# Tuning a minibinder against a Deferribacter DUF3783 protein

The starting design was a helical minibinder of 63 residues, set against a DUF3783 domain-containing protein from Deferribacter. All structures and binding outcomes here were computed, not measured.

Target sequence: MRTTKILVCGMGEIEFGALCKMCEKEKFDEPVIVFEGHKDLLVKDLLKFQPDVENKKATKERMILFNDMPQQEIIRFIETYKKYGFPKPLFCVVTEHNVEWSIEYLLSHLVKEREEVERYHRMRQKR

Starting binder: SEREVYRALYRRLDPEEQEAYREFLRERFSEEDVERILKGGIRISALNLILEFIDERREEKAQ

Backbone model:
Amino acid sequence: MRTTKILVCGMGEIEFGALCKMCEKEKFDEPVIVFEGHKDLLVKDLLKFQPDVENKKATKERMILFNDMPQQEIIRFIETYKKYGFPKPLFCVVTEHNVEWSIEYLLSHLVKEREEVERYHRMRQKR
Amino acid sequence: SEREVYRALYRRLDPEEQEAYREFLRERFSEEDVERILKGGIRISALNLILEFIDERREEKAQ
């Protein structure tokens, strides 16, 4: 069974359509969208199959999750994504550890890390 | 792996940029945490962190 290489959270229909067009033009694998209704599902399961859900709202946080991609392709995607002017997401790569996490837990983890960094930075700035 | 992406981004930095990255980290973390992050003992996702540094540096050059 072929597994997904690019999972995307936090995009609406129109924006995701634009991302799909970018991926087609720039020769990346077709990305797969994750909805709020998928948030309790594990990364490993969503990489294999996207079940139909009623809640198709975008998740609160924007994330792009890479799976089974060479590092050069991941960097090329990130650079291309920024060049096309999409809003900044949290980037993440699937690991042997986070593949076992739910989407909700992974998003929460990344948000907590970003907030911790921002809090430390504000505390250390002189004004 | 995420570490491979991180290392590739770090290696793309020249020595002056690597020193600037260390200062970027010192503004945000204790000295112990900076050393750990640079050696790959990451408590916080280093990928998004080094990408933020790269973005800030490009913004500075664009002015």

The binder's helix 1 lay along the target helix bearing Gln71, Ile75 and Glu79. Its helix 4 covered the target's Leu90 and Phe91, with binder Asn48 hydrogen-bonded to the Phe91 backbone and binder Asp55 paired with target Lys82 and Lys88. Helix 2 and the binder's loops met the target helix running through Glu113, Val117 and Arg124.

## The loops and the middle of helix 4

E27D/S30D/N48I brought a large decline in predicted affinity from the starting design. Binder Glu27 and Ser30 had only grazed the target near Arg124, whereas Asn48 had held its strand. The variant could not be placed reliably, so its contacts offered no explanation, and the original was kept.

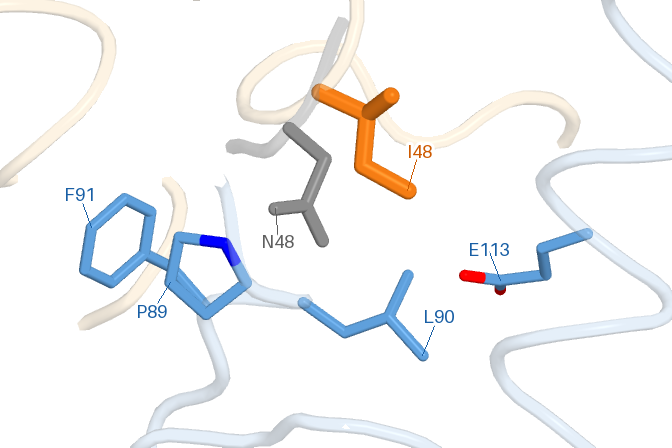
N48I near target Leu90 and Phe91, with the old side chain gray, the new one orange and target residues blue. Each close-up shows one of several predicted models, with close polar atoms joined by dashes; the discussion ignores those that don't recur across predictions.

With S30P on the binder, predicted affinity increased greatly. Where serine had brushed target Arg124, proline rested against target Tyr120. Proline offers a nonpolar ring and restricts the backbone, and either may have helped this loop. Although binder Arg43 lost its salt bridge to target Glu116, this became the best design so far.

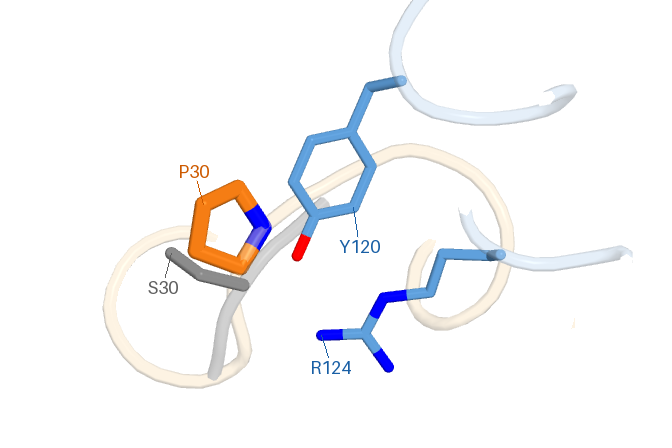
S30P with target Tyr120 and Arg124.

One would expect the I44M variant to bind about as tightly as that design. Binder Ile44, which by then leaned on target Val117, gave way to a methionine that only skimmed target Glu113. That packing apparently mattered little, and isoleucine stayed.

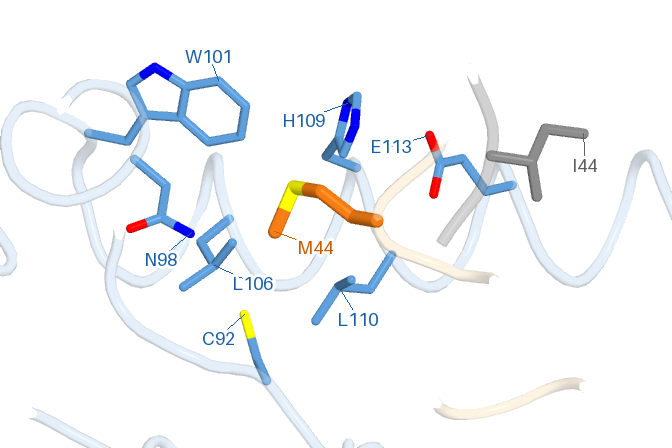
I44M near target His109, Leu110 and Glu113, with the old binder laid onto the new pose.

## Helix 1 and its surroundings

Engineered into the best design so far, E2Q/I42Q/E52D tightened predicted binding. Binder Gln2 kept its contact with target Val93 and added a hydrogen bond to that residue's backbone. Asp52 formed a salt bridge with target Lys88, which Glu52 had not, while position 42 still had no lasting partner. Elsewhere, binder Ile44 settled against target His109 and Leu110, and binder Arg26 gained a backbone hydrogen bond with target Arg124. No single mutation could be credited, and all three were carried forward.

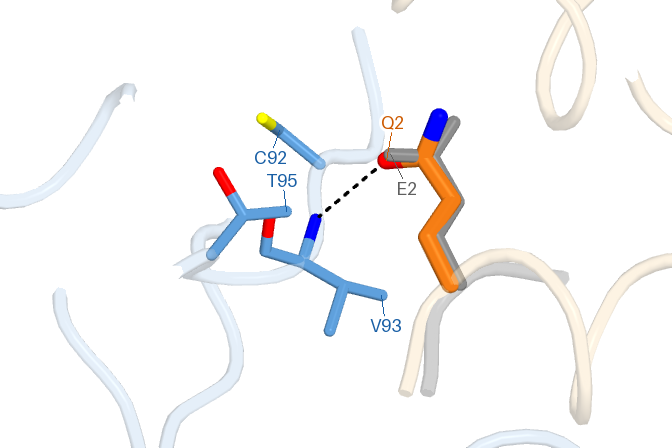
E2Q beside target Cys92, Val93 and Thr95.

From that baseline, A8L/L9E sharply lowered predicted affinity and was dropped. Binder Leu8 pressed against target Gln71 and Ile75, which alanine had hardly reached. Glu9 still touched Ile75, as leucine had, but put a negative charge near target Glu79. Repulsion beside a greasy patch was a plausible cause, though crowding by Leu8 could also have contributed.

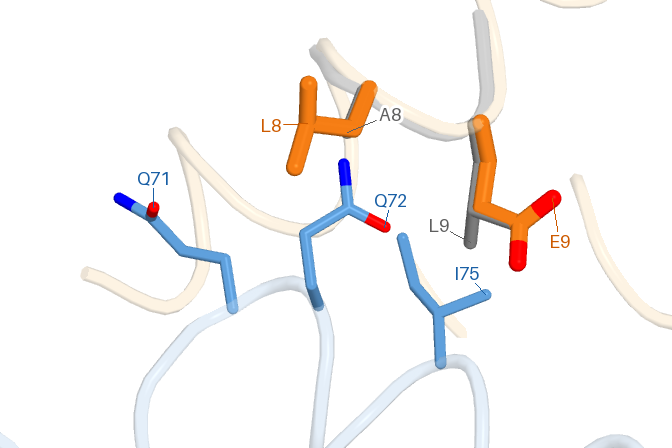
A8L/L9E with target Gln71, Gln72 and Ile75.

What Y6F did, basically, was reduce predicted binding. Neither tyrosine nor phenylalanine at binder position 6 made a steady contact with the target, so the interface did not explain the loss. Tyrosine was retained.

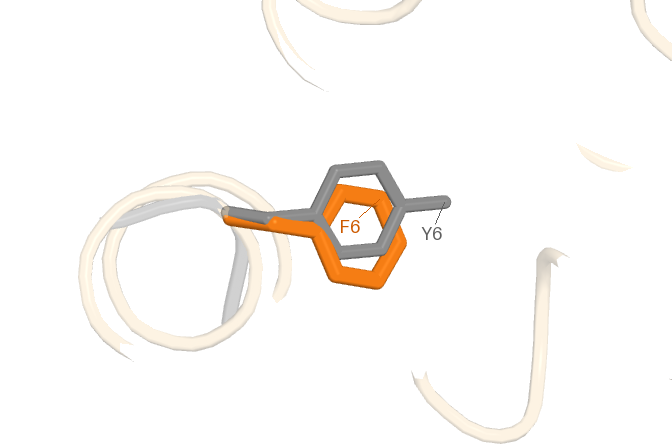
Y6F, with no target residue close enough to be drawn.

## Helix 2, helix 4 and the loops

R28I/S45E/D52E produced a steep predicted decline from the best design so far and was discarded. Binder Arg28 had stretched across target Val117 and His121, but isoleucine made only glancing contact with Val117 and Tyr120. Glu45 kept the backbone hydrogen bond to target Glu113, yet replaced serine's side-chain bond with a like charge. Glu52 gave up the salt bridge to target Lys88. Any of these could have hurt.

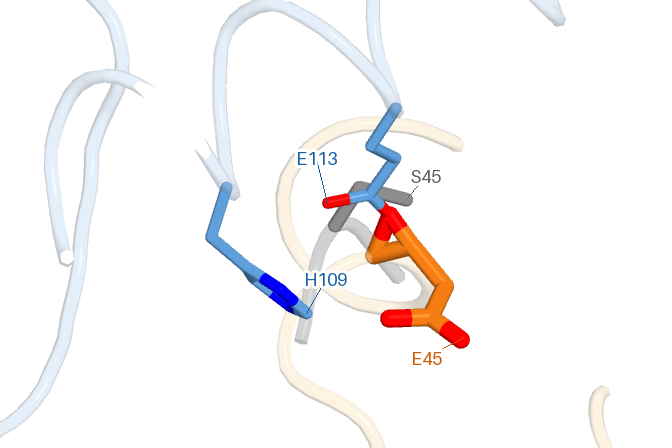
S45E beside target His109 and Glu113.

With N48I alone on the binder, predicted affinity decreased heavily, and the mutation was rejected. Asparagine had fitted against target Leu90 and Phe91 and bonded to the Phe91 backbone. Isoleucine cannot make that side-chain bond and only brushed Phe91 and nearby residues, while binder Leu47 also lost Phe91. I inferred that the amide helped hold helix 4 on the strand.

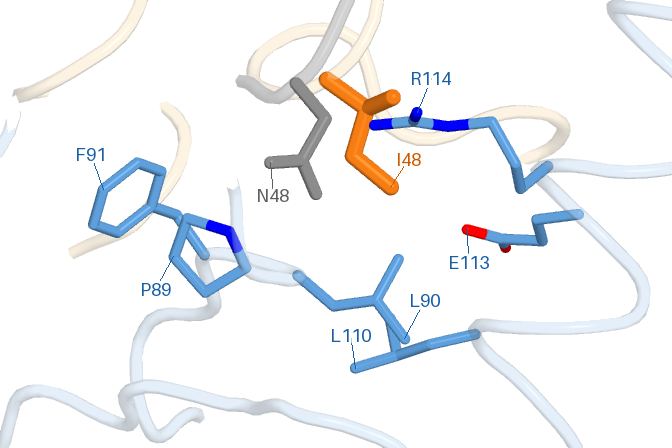
N48I among target Leu90, Phe91, Leu110, Glu113 and Arg114.

One would expect I44G/D52E to bind more weakly than the best design so far, and it was set aside. Glycine removed the side chain that had nestled against target Trp101, His109 and Leu110. Binder Glu52, one methylene longer than aspartate, again failed to pair with target Lys88. The cost could not be divided between them.

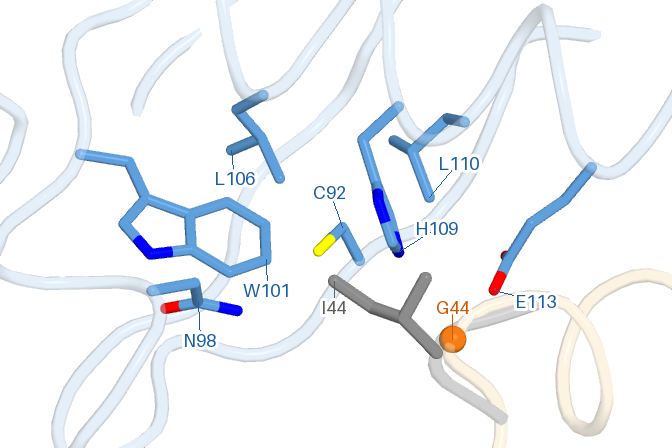
I44G facing target Trp101, His109, Leu110 and Glu113.

Built into the same design, F29W/N48D greatly loosened predicted binding and was not kept. Binder Trp29 touched target Val117 just as phenylalanine had. Asp48 left the strand and formed a salt bridge with target Arg114. Aspartate, like isoleucine, lacks an amide to donate a hydrogen bond, so this fitted the earlier loss at position 48, although tryptophan's share was unknown.

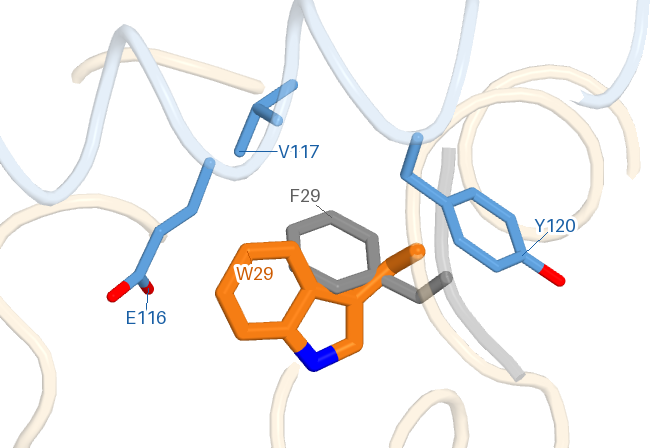
F29W beside target Glu116, Val117 and Tyr120.

Against the best design so far, I44L/R58E raised predicted affinity. Binder Leu44 kept isoleucine's contacts with target Trp101, His109 and Leu110. Binder Arg58 had sat unfavorably close to the positive target Lys82, and glutamate turned that encounter into a salt bridge. Binder Arg43 also came to rest on target Glu113. The charge reversal was the easier explanation, but it was not isolated, and both mutations were adopted.

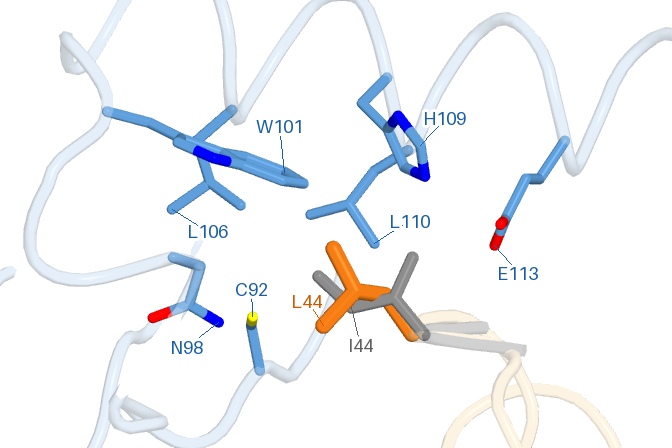
I44L facing target Trp101, His109 and Leu110.

F29L/Q42M basically left predicted binding as it was. Binder Leu29 still lay against target Val117, suggesting that an aromatic ring was unnecessary, and Met42 found no regular partner either. Neither mutation was taken up.

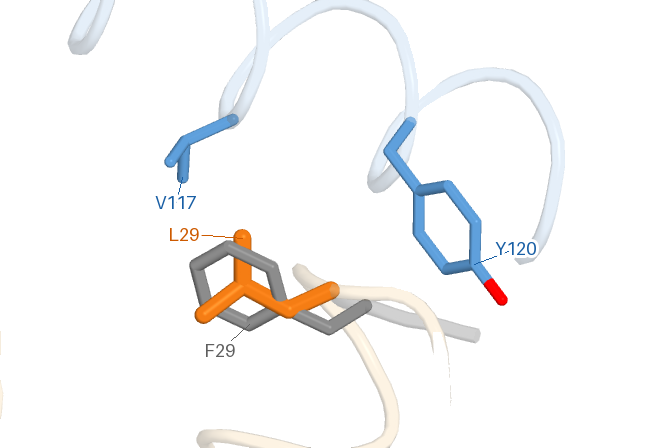
F29L beside target Val117 and Tyr120.

## The contacts along helices 1, 2 and 4

For Q2W/R12I/D52Y, the prediction was a large decline from the best design so far, which stayed in place. Binder Trp2 met target Thr95 instead of Val93. Ile12 kept target Ile75 but lost arginine's salt bridge to Glu79. Tyr52 abandoned target Lys88 for Arg114, Val117 and Glu118. The whole pose shifted, and the new contacts apparently did not make up for the old ones.

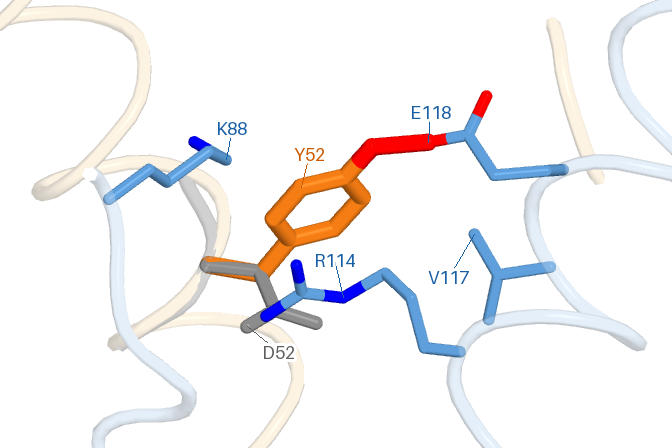
D52Y with target Lys88, Arg114, Val117 and Glu118, the old binder laid onto the new pose.

With V5A on the binder, predicted affinity roughly matched the best design so far. Alanine still touched target Gln71 and Ile74 but no longer reached Ile75. Binder Leu47 and Leu49 also lost their contacts with target Phe91 and Val117, so not every nonpolar contact seemed essential. Valine remained.

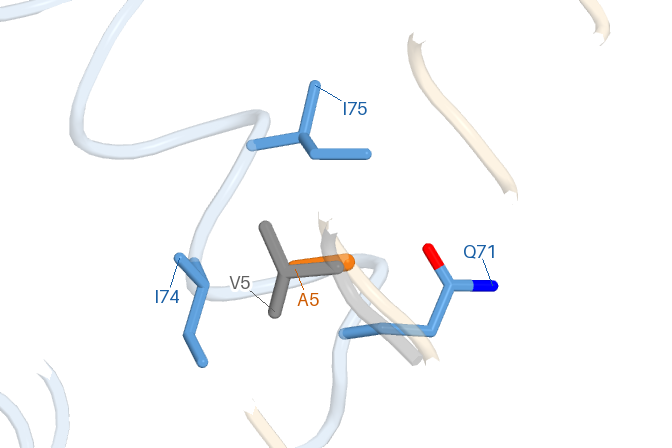
V5A with target Gln71, Ile74 and Ile75.

One would expect the R28V variant to bind far more weakly, and it was dropped. The short, branched valine touched target Tyr120 but lost Val117 and His121, and binder Arg43 slipped off target Glu113. Arg28 had shown no salt bridge, so its value probably lay in its long reach across the helix.

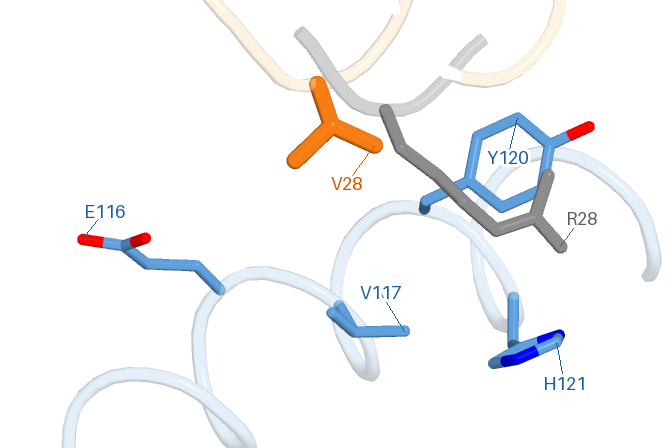
R28V with target Glu116, Val117, Tyr120 and His121.

Introduced into the best design so far, Q2F/R12N/R28Q loosened predicted binding considerably and was also discarded. Binder Phe2 kept target Val93, but Asn12 lost both Ile75 and Glu79. Gln28 retained target Val117 while missing His121, as the other replacements for Arg28 had. The individual costs could not be separated.

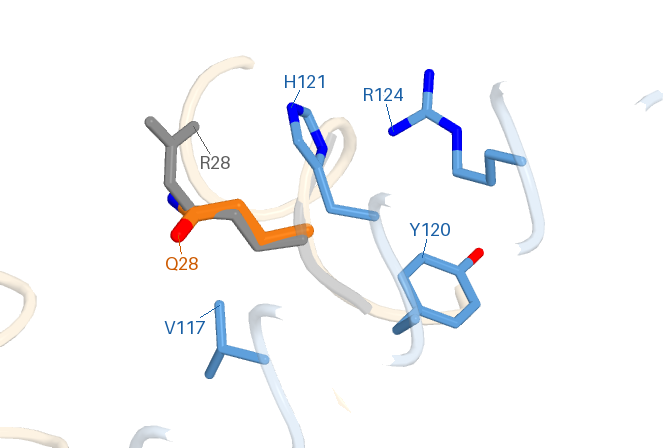
R28Q with target Val117, Tyr120, His121 and Arg124.

## The interface as a whole

The best design overall carried E2Q/S30P/I42Q/I44L/E52D/R58E. It was predicted to bind far better than the start, with a confidently modelled interface.

Final binder: SQREVYRALYRRLDPEEQEAYREFLRERFPEEDVERILKGGQRLSALNLILDFIDEREEEKAQ

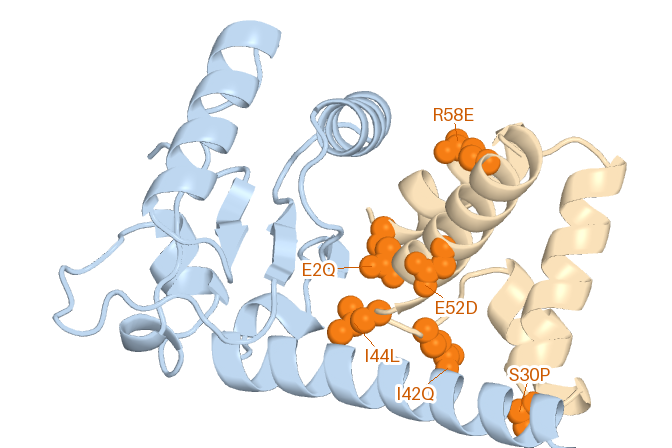
The final complex, with the target pale blue, the binder pale orange and side chains that differ from the start as orange spheres.

The predictions most clearly favored three binder residues: Asn48 to bond with the target's Phe91 backbone, the long Arg28 to span target Val117 and His121, and Pro30 against target Tyr120. They also favored keeping Tyr6, for reasons the contacts did not reveal.

On the less certain evidence of combined mutations, they favored complementary charges: binder Asp52 and Glu58 facing target Lys88 and Lys82, and binder Arg12 facing target Glu79. They likewise leaned toward a small hydrogen-bonding residue at binder position 45 and aliphatic side chains at 9 and 44. Binder positions 5, 29 and 42 looked more forgiving.

The changes they disfavored were losing the amide at binder position 48, shortening 28 or lengthening 52, and placing acids near the target's Glu79 or Glu113.